Changes to a minibinder against MxaH

Target, MxaH from Methylocaldum: MAESAANAPDRVDKLRKAKFLNLTENEVAAEWLALQEHREDPSYRPSSGDIAEFEQRIKLLARYTQEDRRMVANRTVQTRDLLAEHDVHETLLTLLDGMADVAEAHVVGNYGTYCQWYVNLRQGRLDHRQALQQMMALKRAP

Starting binder: MKLTKKQKDELNEIEHILDNALFYSEGPIINAERTGAPEEYLESLKEIKRSLEEAIDKVEDILLSN

Predicted complex (target, then binder):
């Protein structure tokens, strides 16, 4: 007995597999982050509430850092993955919340610089709270 | 000029490669600034970053015009 036709990959499944958001993909950035937070679960489909939590955070960071939402999203996933390579495990939401606190404390900054600064501090044996406290205590990013 | 779908896909992949390199260029700059490395060394690291930014800008300009 043969399956009459296999379903084509739907939009969510295609987005789940994306490794980088292109110039035209700002509007899906929050949904992509939700998928990336749950990438070990191929059946996960984000609720509107899940998407809204990420949207709120990336809009805030995009405004603070004057970067596109897709670039905030790309950098956050890159940061989580880089941290994991060094056996430091953080959720995307935790990273976004921490970086929002840092961006709020600084007048001007580049989101990628905040992310690499955080990675540097975590590799230097600071925990999440300690890294954020040090970043917020300085008047400008390095 | 009109890009094919394959050419657009290739340029998007090139941007991804360059953006990865750009992200990884930040760490050495941060370390050099925090440790007080010689100014010439720090400037050479910043030039690498600037070159990656320029390459990304060019790729994006092509993609946006098509």
């Amino acid at each position: 007995m043969a399956e009459s036709a296999a379903n084509a990959p739907d939009r969510v499944d295609k987005l789940r597999k994306a490794k980088f958001l292109n110039l035209t993909e700002n509007e899906v950035a929050a949904e992509w982050l939700a998928l990336q937070e749950h990438r070990e679960d191929p059946s996960y489909r984000p609720s509107s509430g899940d998407i809204a939590e990420f949207e709120q955070r990336i809009k805030l960071l995009a405004r603070y850092t004057q970067e596109d939402r897709r670039m905030v999203a790309n950098r956050t996933v890159q940061t989580r993955d880089l941290l994991a390579e060094h056996d430091v495990h953080e959720t995307l939401l935790t990273l976004l919340d921490g970086m929002a606190d840092v961006a709020e404390a600084h007048v001007v900054g580049n989101y990628g610089t905040y992310c690499q600064w955080y990675v540097n501090l975590r590799q230097g044996r600071l925990d999440h709270r300690q890294a954020l406290q040090q970043m917020m205590a300085l008047k400008r990013a390095p | 000029m009109k890009l094919t779908k394959k050419q657009k896909d290739e340029l998007n992949e090139i941007e991804h490669i360059l953006d990865n390199a750009l992200f990884y260029s930040e760490g050495p700059i941060i370390n050099a600034e925090r440790t007080g490395a010689p100014e010439e060394y720090l400037e050479s690291l910043k030039e690498i970053k600037r070159s990656l930014e320029e390459a990304i800008d060019k790729v994006e300009d092509i993609l946006l015009s098509n």

Every structure and outcome here reflects a computed view of the interface, and none was measured at the bench.

Step 1 made L22F+F23L+G27R in the binder's first helix. F23 had packed against target R75, Q78, T79, C115 and Q116, while L22 and G27 only grazed the target. For this variant, predicted binding deteriorated sharply, and the starting design remained the incumbent. No reliable pose emerged, possibly because the aromatic ring at 23 was gone.

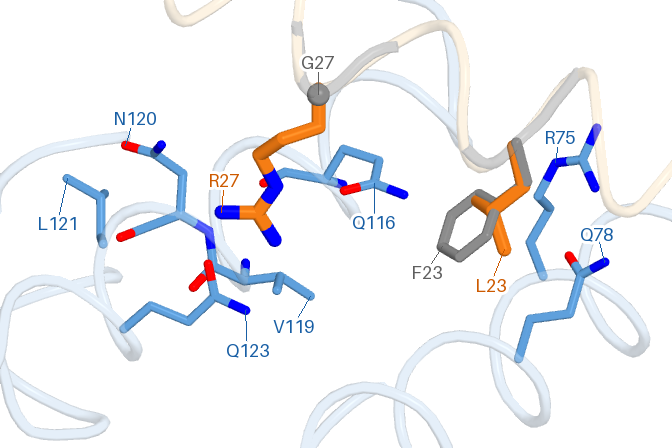
F23L+G27R overlaid on the earlier pose near target R75, Q116 and N120, with old side chains gray, new ones orange and target residues blue. These views use one predicted model apiece and draw its polar contacts as dashes; only those that persist from model to model count as bonds in the text.

Step 2 tried G27K+L63V. G27 had brushed target Q116, and second-helix L63 had rested on target L23. The pair was predicted to be affinity-reducing and was dropped. K27 reached target N120 and Q123, and V63 still met L23, but several contacts with target K19 and F20 disappeared, perhaps outweighing the gains.

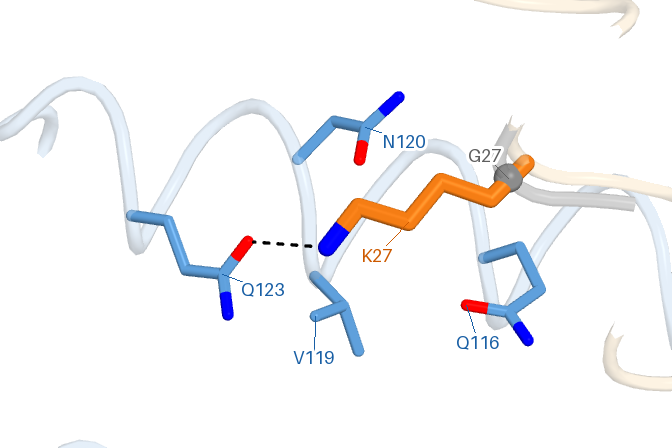
G27K beside target Q116, N120 and Q123.

Step 3 introduced N12Y+H16F+N20D in the first helix. N12 had touched target N22, H16 had touched target K19 and F20, and N20 had hydrogen-bonded to target Q78. Our model suggested that the set hindered recognition, so it was discarded. Both new rings kept the old partners, while D20 lost the hydrogen bond, a possible cause.

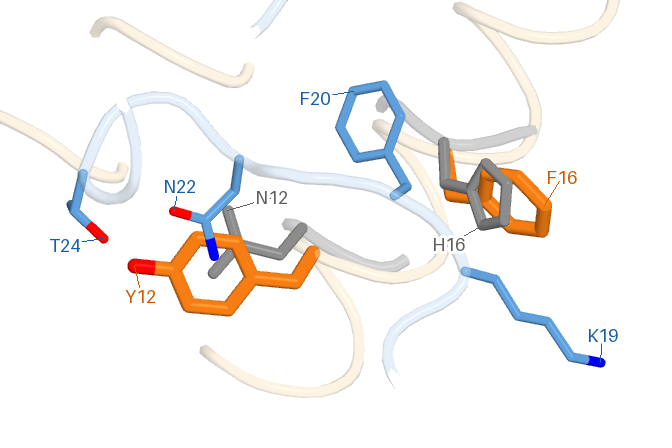
H16F+N12Y beside target K19, F20 and N22.

Step 4 made I30V+E60H, one change per helix. I30 had contacted target Q116, W117 and P142; E60 had touched target L23 and formed a salt bridge with R70. The variant's predicted affinity increased, and it became the incumbent. V30 retained only W117 and H60 only L23, so the contacts did not explain the gain.

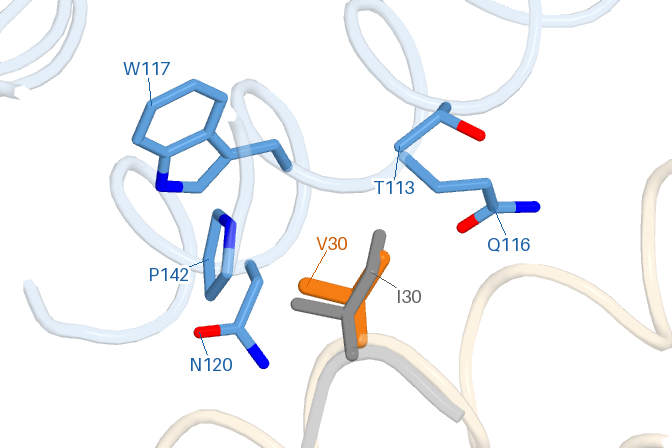
I30V beside target Q116, W117 and P142.

Step 5 tested H16Y+D19N+N31Y. H16 had lain against target K19 and F20, D19 had engaged target F20, R75 and Q78, and N31 had skimmed target N120. In silico, affinity was essentially unaltered, and the incumbent stayed. Y16 kept F20, and Y31 added nothing. N19 replaced a salt bridge to R75 with hydrogen bonds, suggesting that a neutral polar group could serve there.

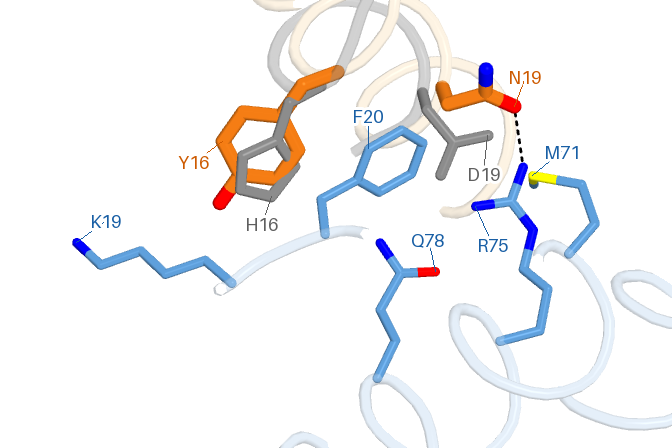
D19N+H16Y beside target F20, R75 and Q78.

Step 6 made H16F+D19E+R34M. H16 and D19 had shared target F20, and first-helix R34 had hydrogen-bonded to target N120 and touched P142. Predicted binding improved, and all three changes were carried forward. F16 lay on F20, E19 kept the R75 salt bridge while reaching target M71, and M34 settled against target W117, N120 and L121. The longer acid and the added nonpolar packing may both have helped.

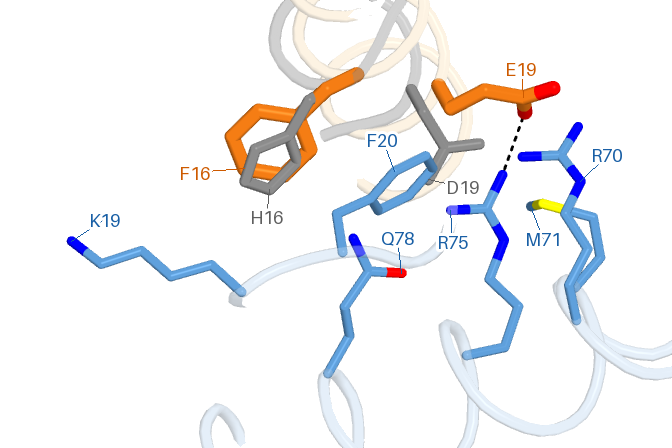
D19E+H16F beside target F20, M71 and R75.

Step 7 tried F16E+Y24R+V30F in the first helix. F16 had packed against target F20, Y24 against target L82, and V30 against target Q116 and W117. The combination was modelled as strongly affinity-reducing and was dropped. E16 stayed by F20, R24 had no stable partner, and F30 met target W117 and N120. Placing charges beside nonpolar surfaces was a plausible cost.

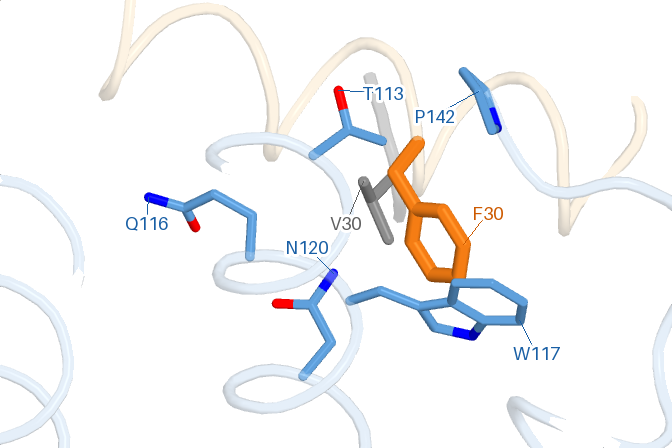
V30F beside target Q116, W117 and N120.

Step 8 introduced E26D+L63F. First-helix E26 had hydrogen-bonded to target T113 and touched Q116, and L63 had contacted target L23. Our model suggested poorer recognition, so the incumbent stayed. D26 kept both partners and F63 added target T24, but binder L64 lost L23. The larger ring may have crowded its neighbor away.

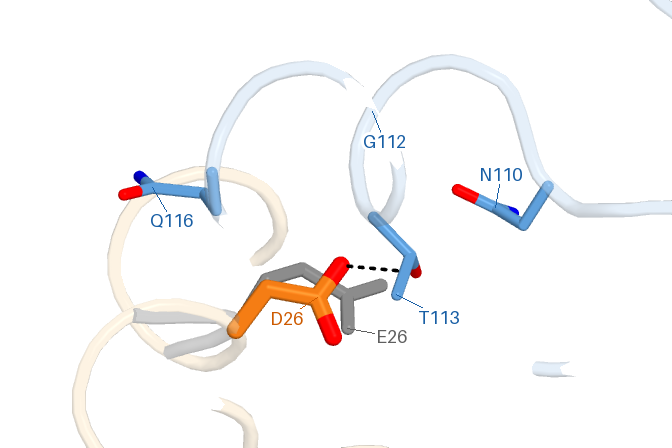
E26D beside target T113 and Q116.

Step 9 replaced three acids through E19Q+E26Q+E33L. E19 had paired with target R75, E26 with target T113 and Q116, and E33 had touched target P142. Computed affinity was maintained, and the variant was not adopted. Q19 hydrogen-bonded to R75, Q26 switched to target N110 and G112, and L33 kept P142. None of these charges seemed essential.

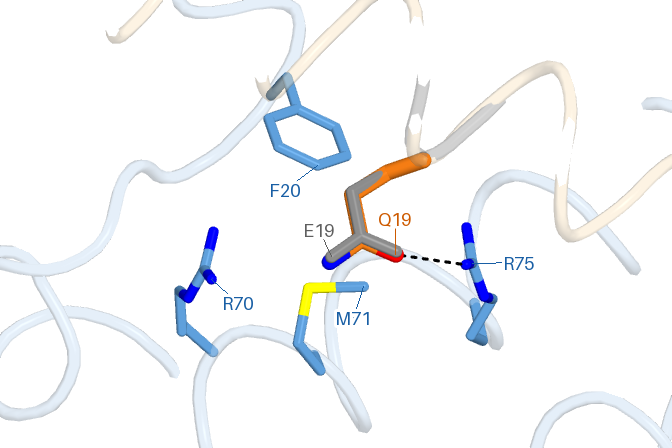
E19Q beside target F20, M71 and R75.

Step 10 made E15A+E19T+F23H in the first helix. E15 and E19 had formed salt bridges with target R70 and R75, respectively, and F23 had sat among target R75, Q78, G112, C115 and Q116. In silico, affinity fell steeply, and the set was discarded. The binder took a different pose, with T19 on target Q78 and H23 on target L82 and E85. Losing both bridges and the phenyl ring together probably unseated it.

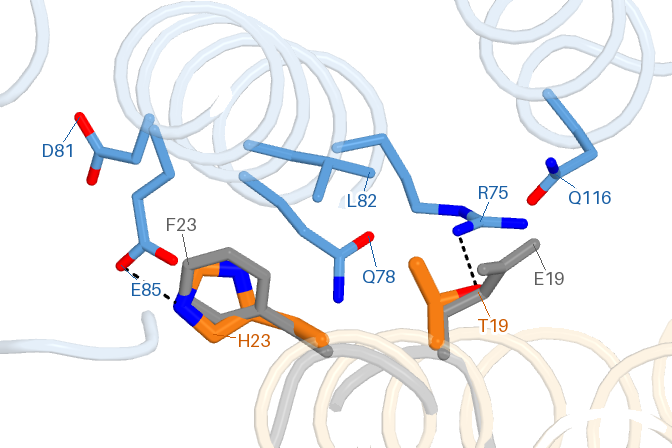
F23H+E19T near target Q78, L82 and E85, with the old binder overlaid on the variant's pose.

Step 11 tested F23S+H60L. F23 had filled the site between target R75 and Q116, and H60 had leaned on target L23. Predicted binding deteriorated greatly, and neither change was kept. The binder could not be placed with confidence. Serine likely left the ring's site empty, although its effect was not isolated.

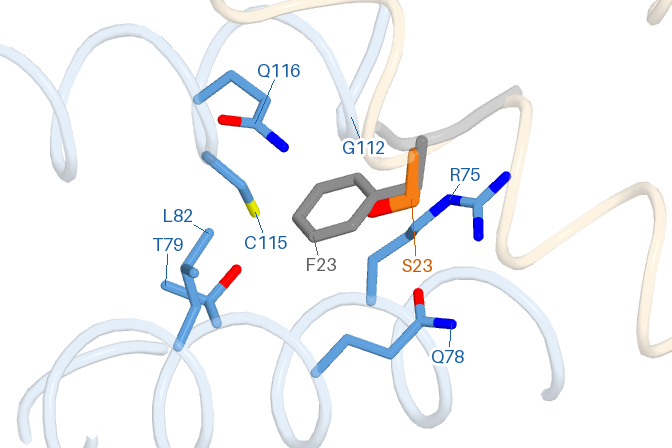
F23S overlaid on the earlier pose near target R75, Q78 and Q116.

Step 12 tried N20K+Y24M+P28A in the first helix. N20 had hydrogen-bonded to target Q78, Y24 had touched target L82, and P28 had no lasting contact. The set was predicted to be affinity-enhancing and gave the new incumbent. K20 and M24 only grazed the target and A28 made no steady contact, so the interface offered no clear explanation. Replacing a proline may have steadied the helix.

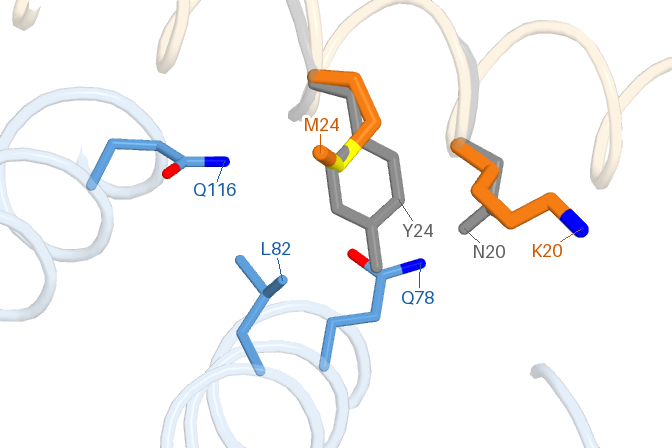
N20K+Y24M beside target Q78, L82 and Q116.

Step 13 introduced E19N+K20L+F23H. E19 had engaged target F20, M71 and R75, K20 had brushed target R75 and Q78, and F23 had occupied its usual site. Our model suggested severely hindered recognition, so the incumbent stayed. No dependable pose formed. Since N19 had been tolerated in step 5, the smaller, more polar ring at 23 was a likelier cause.

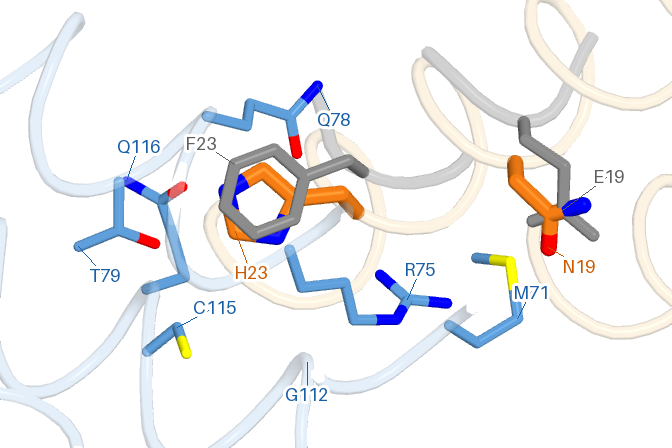
F23H+E19N beside target M71, R75 and Q116.

Step 14 made F16Y+E19V. F16 had packed against target K19 and F20, and E19 had held its salt bridge to target R75. The variant's predicted affinity decreased, and it was dropped. Both new residues preserved the packing, but valine's side chain could not bond to R75. That probably mattered, even though binder E26 picked up a bridge to the same arginine.

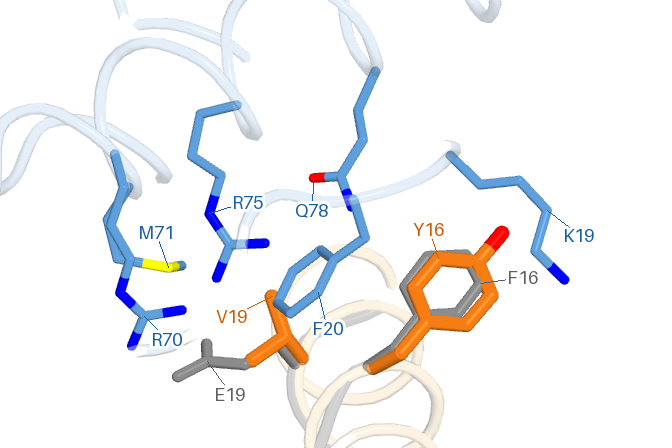
E19V+F16Y beside target K19, F20 and R75.

Step 15 tested F23Y+E26R. F23 had lain between target R75 and Q116, and both old residues had touched target G112. In silico, affinity hardly moved, and the incumbent stayed. Y23 kept R75, Q78 and Q116 and hydrogen-bonded to target T79, while R26 bonded to target N110 and T113. The new bonds may only have repaid the cost of taking polar groups out of water.

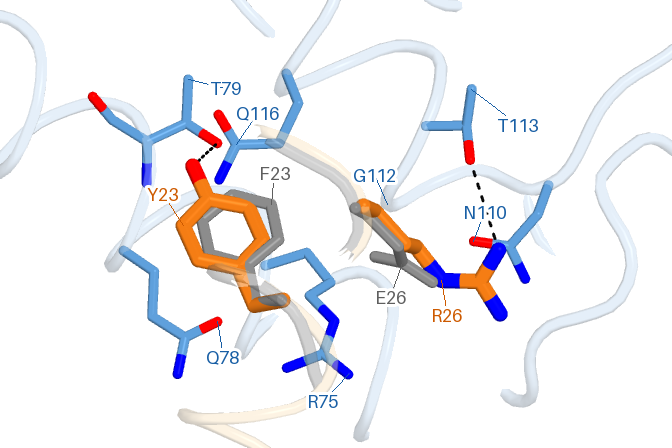
F23Y+E26R beside target T79, N110 and T113.

Step 16 tried E19S+G27Q+N31S. E19 had contacted target F20, M71 and R75, G27 had skimmed target Q116, and N31 had hydrogen-bonded to target N120. Predicted binding persisted about unchanged, and the set was not adopted. S19 hydrogen-bonded to R75, Q27 packed against Q116, and S31 scarcely reached N120. Gains and losses may have balanced.

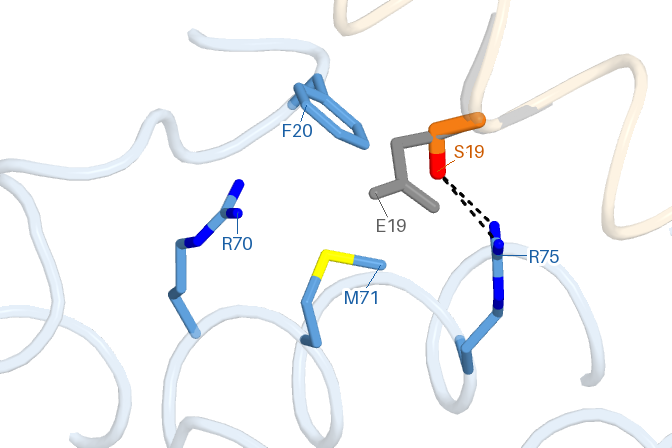
E19S beside target F20, M71 and R75.

Step 17 introduced F23W+H60Q. F23 had nested between target R75 and Q116, and H60 had touched target L23. The pair was computed to be affinity-reducing and was discarded. W23 added target T79 and L82, and Q60 kept L23, but binder N31 and L64 lost their contacts. The bulkier ring may have nudged the binder out of its fit.

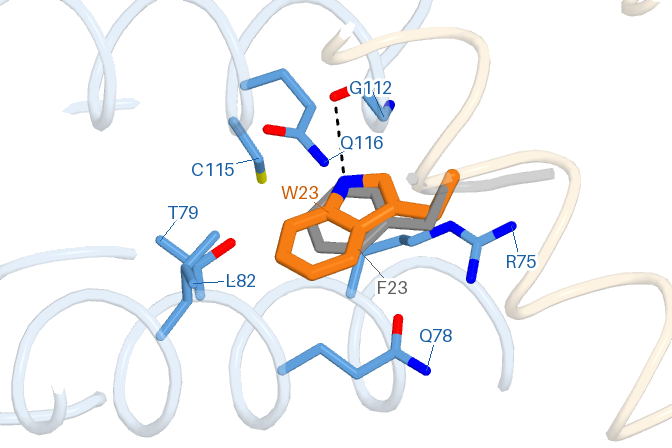
F23W beside target T79, L82 and G112.

Step 18 made F16E+V30F+E47K. F16 had covered target K19 and F20, V30 had met target Q116, W117 and N120, and second-helix E47 had no regular partner. Our model suggested that the set hindered recognition, and it was dropped. E16 lost K19, F30 traded Q116 for target P142, and K47 remained unengaged. As in step 7, either the acid at 16 or the bulk at 30 could have been responsible.

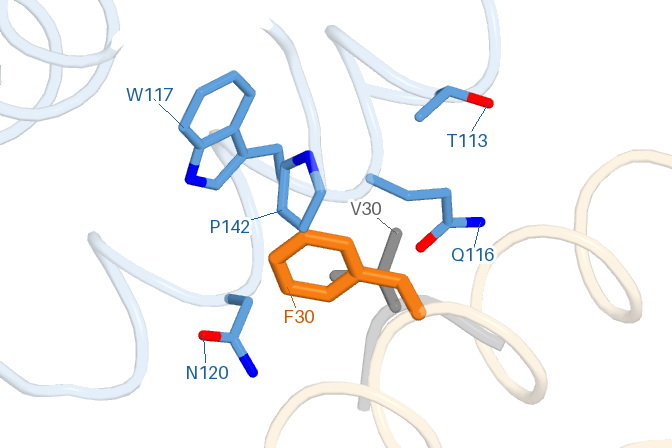
V30F beside target W117, N120 and P142.

The best design was the incumbent from step 12, carrying H16F+D19E+N20K+Y24M+P28A+I30V+R34M+E60H. It was predicted to bind far better than the start, with a confidently modelled interface.

Final binder: MKLTKKQKDELNEIEFILEKALFMSEGAIVNAEMTGAPEEYLESLKEIKRSLEEAIDKVHDILLSN

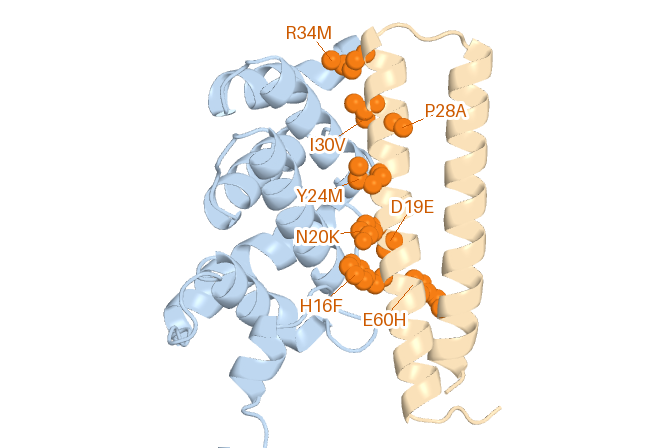
The final complex, with the target pale blue, the binder pale orange and side chains that differ from the start as orange spheres.

The predictions favored a first helix anchored by phenylalanine at binder position 23, among target R75, Q78, G112, C115 and Q116, with tyrosine tolerated. Position 19 suited a polar side chain able to bond to target R75, whether charged or neutral. Nearby, the best design placed aromatic F16 on target K19 and F20 and paired acidic E15 with target R70. Farther along, nonpolar V30 and M34 covered target W117 and N120, and alanine replaced proline at 28. On the second helix, H60, L63 and L64 gathered around target L23.

Because changes always came in groups, these single-position preferences remained inferences. The predictions disfavored variants with leucine, serine, histidine or tryptophan at binder position 23, valine or threonine at 19, a positive charge at 27, glutamate at 16 together with phenylalanine at 30, or valine or phenylalanine in place of L63. Extra contacts at one position did not reliably raise predicted affinity, particularly when others were lost elsewhere.